Researcher: The target is a HigA-family addiction module antidote protein from Betaproteobacteria: MNRMHNPPHPGTVLAEWLEGVDDMTITAFAAHIGVTRATLSRILNGHSSITPDIAIRLEDALGASREMWSGMQMAHDLWLAAQKPRPRIKRLIRRTVEDAAA

The starting nanobody, numbered sequentially along its chain, is: QVQLQESGGGLVQPGGSLRLSCAASGFSVDDYIMSWVRQAPGEGREWVSRIGLADSHTYYADSVKGRFTIARDNVKNTLYLLMDSLKSDDTAVYYCARLLRSTNDLSYVDYWGQGTQVTVSS

In silico complex, binder last:
């Protein structure tokens, strides 16, 4: 599986979807999926994650699967985490499939 | 009820800068897709820039990319157009507009401002 370089925060993708719906406001969509406007706004601007609960609400409202929303969030989060320094961690698992085949 | 009032236009030399403001009342600018549109003398209205929900995306006409910046201040409930490196071709009446969806198609504008004149003259 190839990792996407700098995958977008899924909230910006959600904003694009909502911008294609006639006369859709942040206030109206937040009410529709049962969250506060502030919660939705933070997701749309990339300051808060799409949680599994939100992903389920988005599937029900928009039809795109909860796995799609959660998968985008995971890819974004992993990319950001990978940019941070951390101490060297020694491999403990005996061998990967690649190592064993060599 | 819904009102859009532009200001900040004026006479400027080529290469100059201006900041247009659009004060909104009757709704929150943060809640809507907002746009700037201009009309040069003898021309139809031309889409200039658009800002998406929660400032998620900004869009610009090719003729203004790199020179103009759309922004909004949700506390002041005001939309801005920051214009740099102005050219004579930028001379127009500039309108603030509220969009029903993210598009360059002006038939989706539901409210227009009154306009502010920008004149770029040597």

Modeller: All structures and outcomes here are computed from predicted binding interfaces, not measured.

Researcher: What does Leu53His, in the binder's CDR2 loop, do?

Modeller: It is predicted to diminish binding greatly. Leu53 rests against the target's Leu18, Glu19 and Ile26, and its backbone hydrogen-bonds to Glu19. With histidine, no reliable pose emerges. A polar ring probably suits this largely greasy patch poorly.

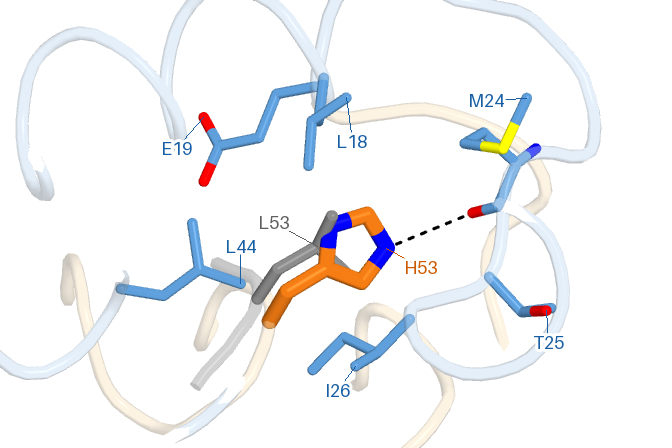
Leu53His is shown with the old side chain gray, the new one orange, and target residues Leu18, Glu19, Met24, Thr25, Ile26 and Leu44 blue. Throughout, dashed lines are the polar contacts of just the one model drawn; the description keeps to bonds found in a majority of the models.

Researcher: And Ser102Thr, in CDR3?

Modeller: That substitution is predicted to diminish binding. Ser102 lies against the target's Glu19, and their backbones share a hydrogen bond. Threonine's extra methyl group may crowd that close approach, but the candidate's placement is too uncertain to tell.

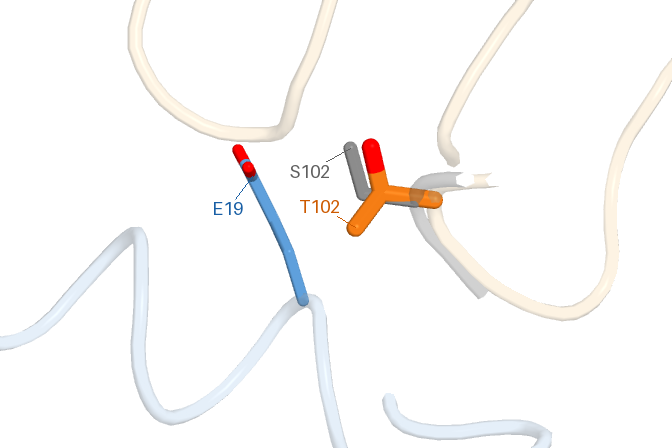
Ser102Thr is shown beside target Glu19.

Researcher: How does Leu53Trp fare?

Modeller: Predicted binding diminishes sharply. Where leucine fits against the target's Leu18, Glu19 and Ile26, tryptophan yields no dependable arrangement. Its bulk may be hard to accommodate in this design.

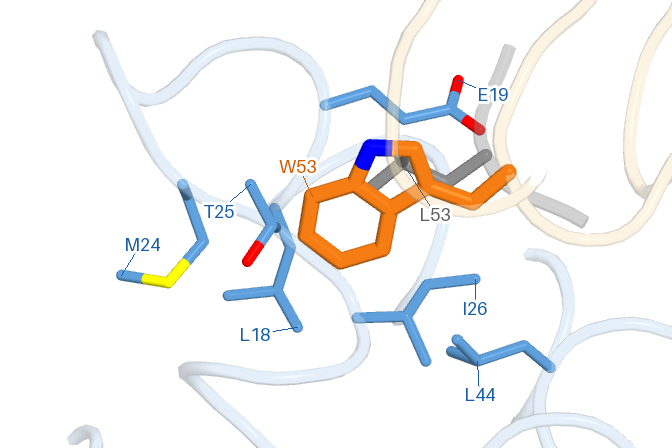
Leu53Trp appears among target Leu18, Glu19, Met24, Thr25, Ile26 and Leu44.

Researcher: What about Ile33Asn in CDR1 together with Leu100Ile in CDR3?

Modeller: The pair is predicted to diminish binding substantially. In the incumbent, still the starting design, Ile33 leans on the target's Glu19, while Leu100 touches its Asp23 and bonds to it backbone to backbone. The candidate cannot be placed reliably. Asparagine gives up nonpolar surface and isoleucine branches nearer the backbone, so either could be responsible.

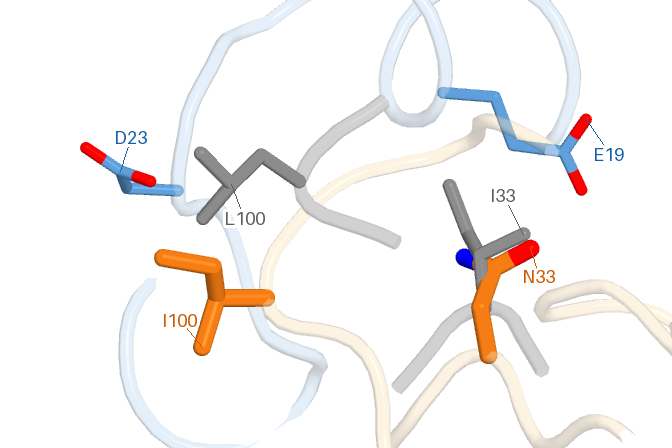
Leu100Ile and Ile33Asn are drawn with target Glu19 and Asp23.

Researcher: What happens with Leu53Phe plus Ser102Ala?

Modeller: This candidate is predicted to boost binding greatly and becomes the incumbent. Phe53 keeps leucine's contacts and also reaches the target's Met24 and Thr25, suggesting that the flat, nonpolar ring fills the patch more fully. Ala102 holds target Glu19 as serine does, without needing a hydroxyl.

Other CDR2 contacts shift too. The backbone of Asp55 gains a hydrogen bond to target Asn45. His57 trades its bond to target Glu16 for one to the Thr12 backbone and settles against Ala15. Ala54 loses its packing against target Leu44, and Ser56 its bond to Glu19. Since the substitutions come together, neither can take sole credit.

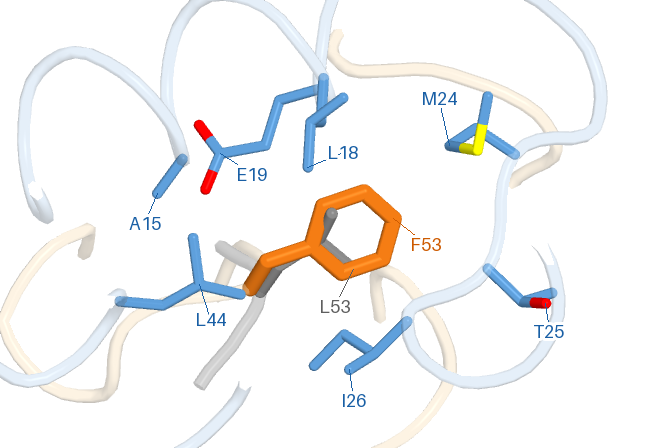
Leu53Phe is shown with target Ala15, Leu18, Glu19, Met24, Thr25, Ile26 and Leu44.

Researcher: What does Tyr32Phe do in CDR1?

Modeller: It is predicted to diminish binding. Both rings lie against the target's Thr25, so the contacts do not explain why removing the hydroxyl matters.

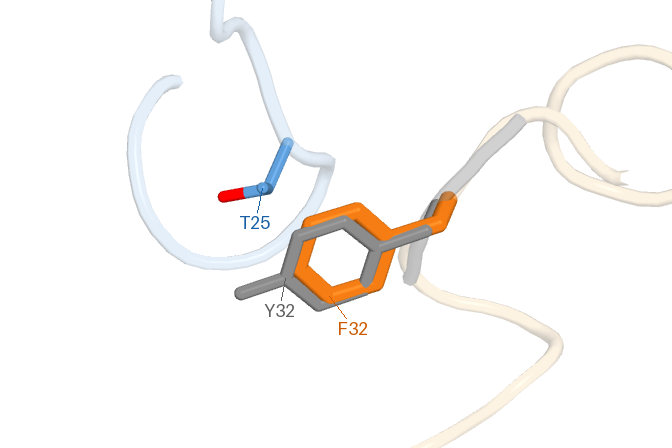
Tyr32Phe appears next to target Thr25.

Researcher: And Asp55Ala, in CDR2?

Modeller: A boost in binding is predicted, and the substitution is carried forward. The hydrogen bond to the target's Asn45 comes from the binder's backbone, so alanine keeps it. The contacts reveal no cause for the gain, though shedding a negative charge may help against a site rich in acidic residues.

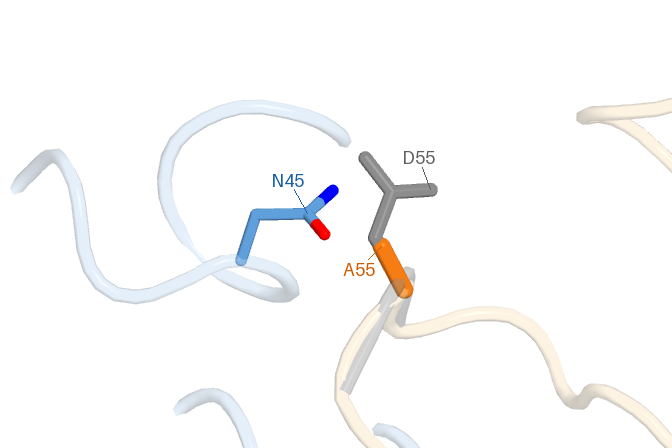
Asp55Ala is drawn beside target Asn45.

Researcher: How does Asp31Gln, in CDR1, compare with that incumbent?

Modeller: It is predicted to diminish binding severely. Asp31 forms a salt bridge with the target's Arg37, hydrogen-bonds to the backbones of Ile26 and Thr27 and to the Thr27 side chain, and nestles against Thr25 and Thr27. Glutamine still bonds to Thr27 and, through its backbone, to Ile26, but merely rests against Arg37. The binder's Asp30 also loses its backbone bond to Arg37. A short, charged side chain seems to organize this network in a way the longer, neutral amide cannot.

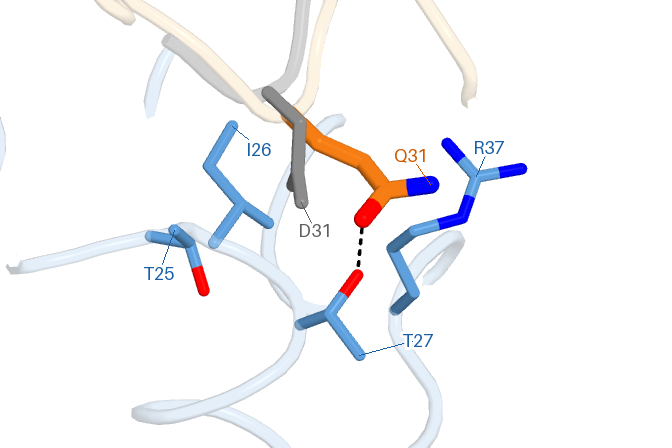
Asp31Gln is shown with target Thr25, Ile26, Thr27 and Arg37.

Researcher: What about Leu100Asn with Ala102Lys, both in CDR3?

Modeller: Together they greatly diminish predicted binding. The incumbent's Leu100 and Ala102 sit against target Asp23 and Glu19 respectively, each with a hydrogen bond between backbones. The candidate has no trustworthy pose. Lysine might be too large for so close an approach, or asparagine might sacrifice useful packing, and the effects cannot be separated.

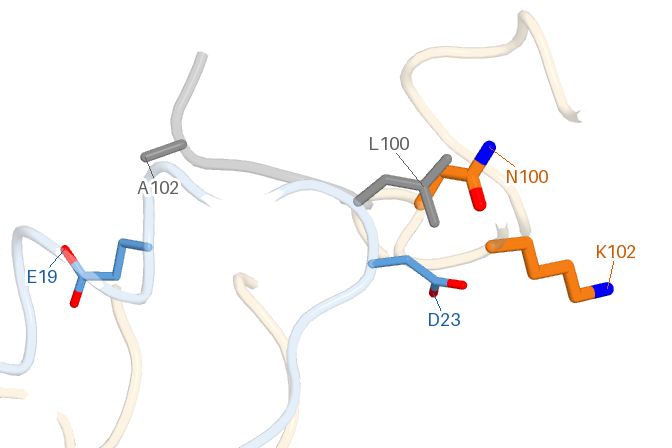
Leu100Asn and Ala102Lys are overlaid on the incumbent's pose beside target Glu19 and Asp23.

Researcher: And Asp30Lys in CDR1 with Tyr108Lys in CDR3?

Modeller: Binding is predicted to diminish steeply. Tyr108 only grazes the target's Asp22, and lysine there gains a salt bridge to it. However, Lys30 replaces a salt bridge and a backbone hydrogen bond to target Arg37 with a positive charge close to that arginine. The binder's Asp31 also loses its bonds to the Ile26 and Thr27 backbones. The disruption in CDR1 plausibly outweighs the new charge pair.

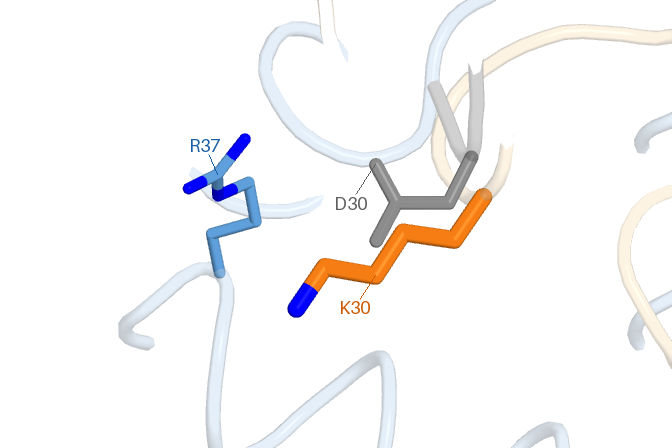
Asp30Lys appears beside target Arg37.

Researcher: What does Phe53Tyr do?

Modeller: It is predicted to diminish binding by a large margin. Tyrosine keeps most of phenylalanine's contacts and adds a hydrogen bond to the target's Met24 backbone, but no longer presses against Thr25. The new bond may not repay the cost of taking a hydroxyl out of water and fitting it into a snug, nonpolar spot.

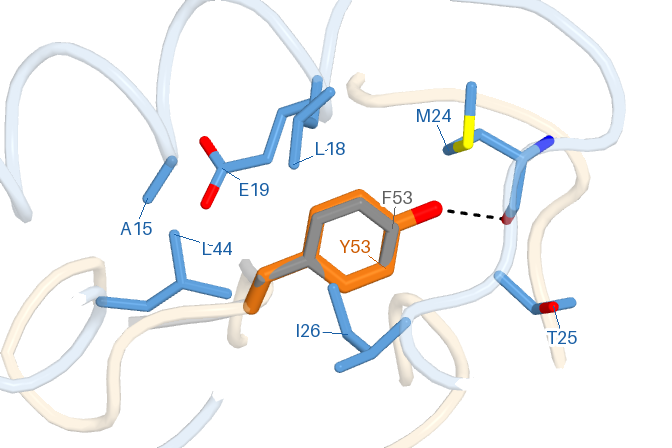
Phe53Tyr is drawn among target Ala15, Leu18, Glu19, Met24, Thr25, Ile26 and Leu44.

Researcher: How about Val29Ile in CDR1 with Ala55Asp in CDR2?

Modeller: This candidate is predicted to diminish binding strongly. Neither residue at binder position 29 makes lasting contact with the target. The restored Asp55 loses the backbone bond to target Asn45, and His57 lets go of Ala15 and of its bonds to Thr12 and Glu19. In exchange, Ala54 meets target Leu44 and Asn45, and Ser56 bonds to Glu19. Undoing the favorable Asp55Ala probably contributes, although isoleucine could also act indirectly through loop shape.

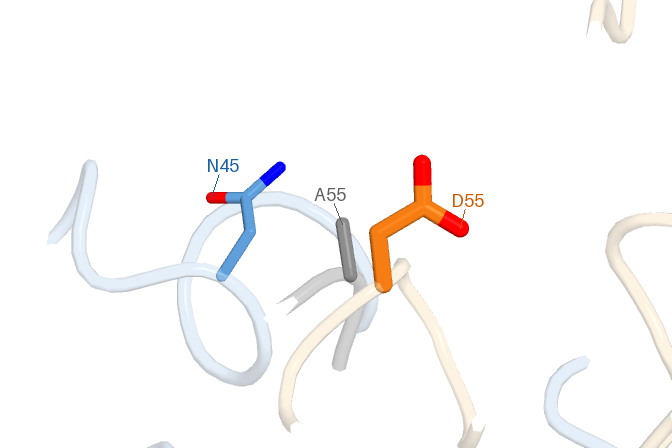
Ala55Asp is shown next to target Asn45.

Researcher: What comes of Gly52Lys and Ala54Ile, in CDR2?

Modeller: Modelled binding diminishes greatly. Gly52 just brushes the target's Glu19, while Ala54 skims Ala15, Glu19, Leu44 and Asn45. With larger residues on both sides of the binder's Phe53, no convincing pose is found. Light contact need not mean spare room, and losing glycine's flexibility could also matter.

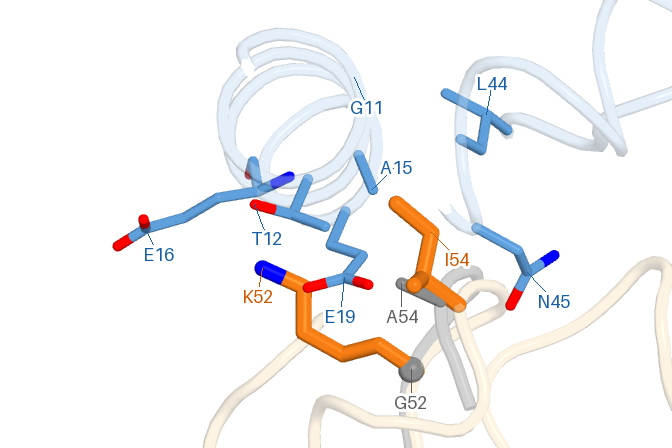
Ala54Ile and Gly52Lys are overlaid on the incumbent's pose with target Gly11, Thr12, Ala15, Glu16, Glu19, Leu44 and Asn45.

Researcher: And Ser56Gly, in the same loop?

Modeller: That is predicted to diminish binding. Serine has only a glancing contact with the target's Thr12, and glycine has no persistent one. So small a difference explains little, but glycine may leave the loop floppier.

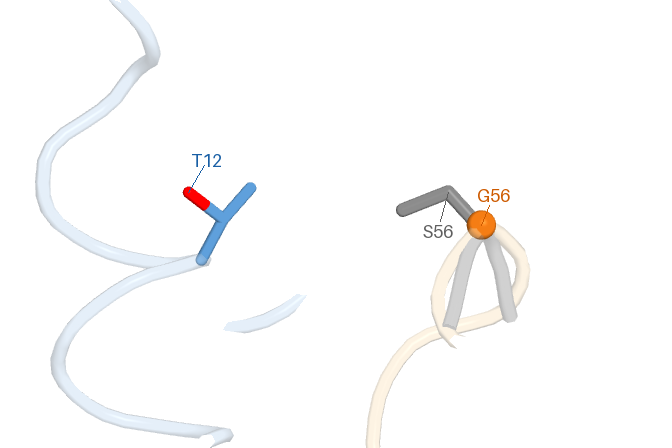
Ser56Gly appears with target Thr12.

Researcher: What about Asp31Trp in CDR1 combined with Ala102Lys in CDR3?

Modeller: The combination is predicted to diminish binding heavily. The incumbent's Asp31 engages target Thr25, Ile26, Thr27 and Arg37, and Ala102 hugs Glu19, whereas the candidate's position is unresolved. Tryptophan removes the carboxylate, and lysine adds bulk where the backbones meet. Either could be enough.

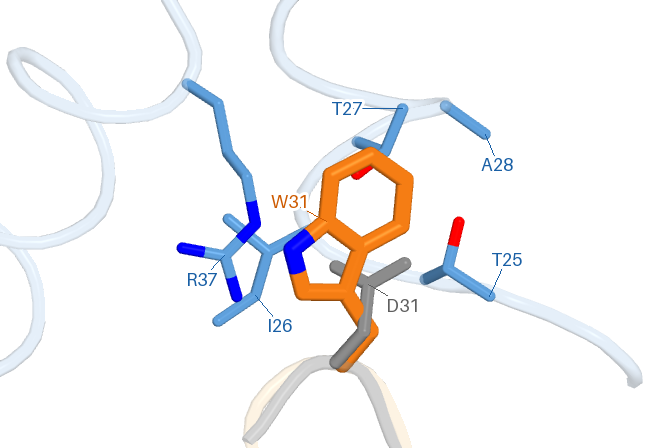
Asp31Trp is overlaid on the incumbent's pose with target Thr25, Ile26, Thr27, Ala28 and Arg37.

Researcher: How does Leu100Arg fare in CDR3?

Modeller: It is predicted to boost binding, making this candidate the incumbent. Arginine preserves the backbone hydrogen bond with the target's Asp23 and replaces leucine's simple packing with a salt bridge to the same residue. A long, positive side chain appears to complement this acidic target loop.

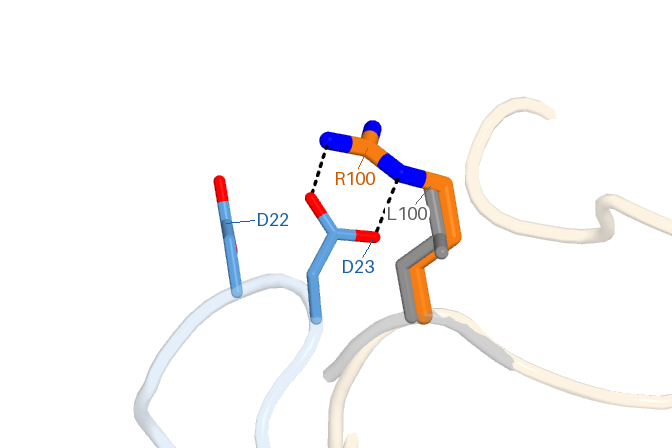
Leu100Arg is drawn with target Asp22 and Asp23.

Researcher: And Phe53Trp, in CDR2?

Modeller: Binding is predicted to diminish. Tryptophan retains phenylalanine's contacts and extends to the target's Leu44. The binder's Asp31 shifts its packing from target Thr27 to Thr25, and Arg101 picks up target Gly20. The larger ring can be placed in this background, yet it may nudge its surroundings out of their best fit despite touching more of the target.

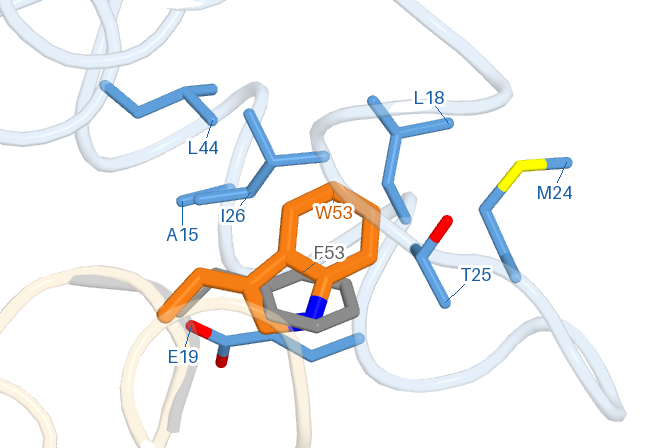
Phe53Trp is shown among target Ala15, Leu18, Glu19, Met24, Thr25, Ile26 and Leu44.

Researcher: Which design comes out best overall?

Modeller: The one carrying Leu53Phe, Asp55Ala, Leu100Arg and Ser102Ala, which together are predicted to boost binding greatly over the start, with a confidently modelled interface. Its sequence is: QVQLQESGGGLVQPGGSLRLSCAASGFSVDDYIMSWVRQAPGEGREWVSRIGFAASHTYYADSVKGRFTIARDNVKNTLYLLMDSLKSDDTAVYYCARLRRATNDLSYVDYWGQGTQVTVSS

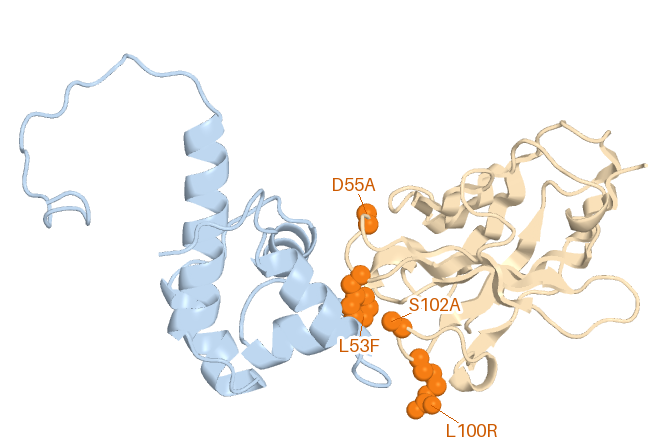
The whole final complex is shown with the target pale blue, the binder pale orange, and side chains that differ from the start as orange spheres.

Researcher: What does this target want from a binder?

Modeller: The predictions favor a fitted nonpolar contact supported by matching charges. At binder position 53, phenylalanine covers the target patch formed by Leu18, Glu19 and Met24 through Ile26, where more polar or larger rings fare worse. In CDR1, they favor aspartates at 30 and 31 facing target Arg37, with the clearest evidence for Asp31, and tyrosine at 32. In CDR3, arginines at 100 and 101 pair with target Asp23 and Asp22.

Around target Glu19, the favored design uses Ile33 and His57 for packing, and backbone hydrogen bonds from Phe53, Ala54 and Ala102. Alanine is preferred to aspartate at binder position 55, and serine to glycine at 56. The predictions also argue against threonine at 102 and, more tentatively because those substitutions come in pairs, against a positive charge at 30 or bulky side chains at 52, 54 and 102.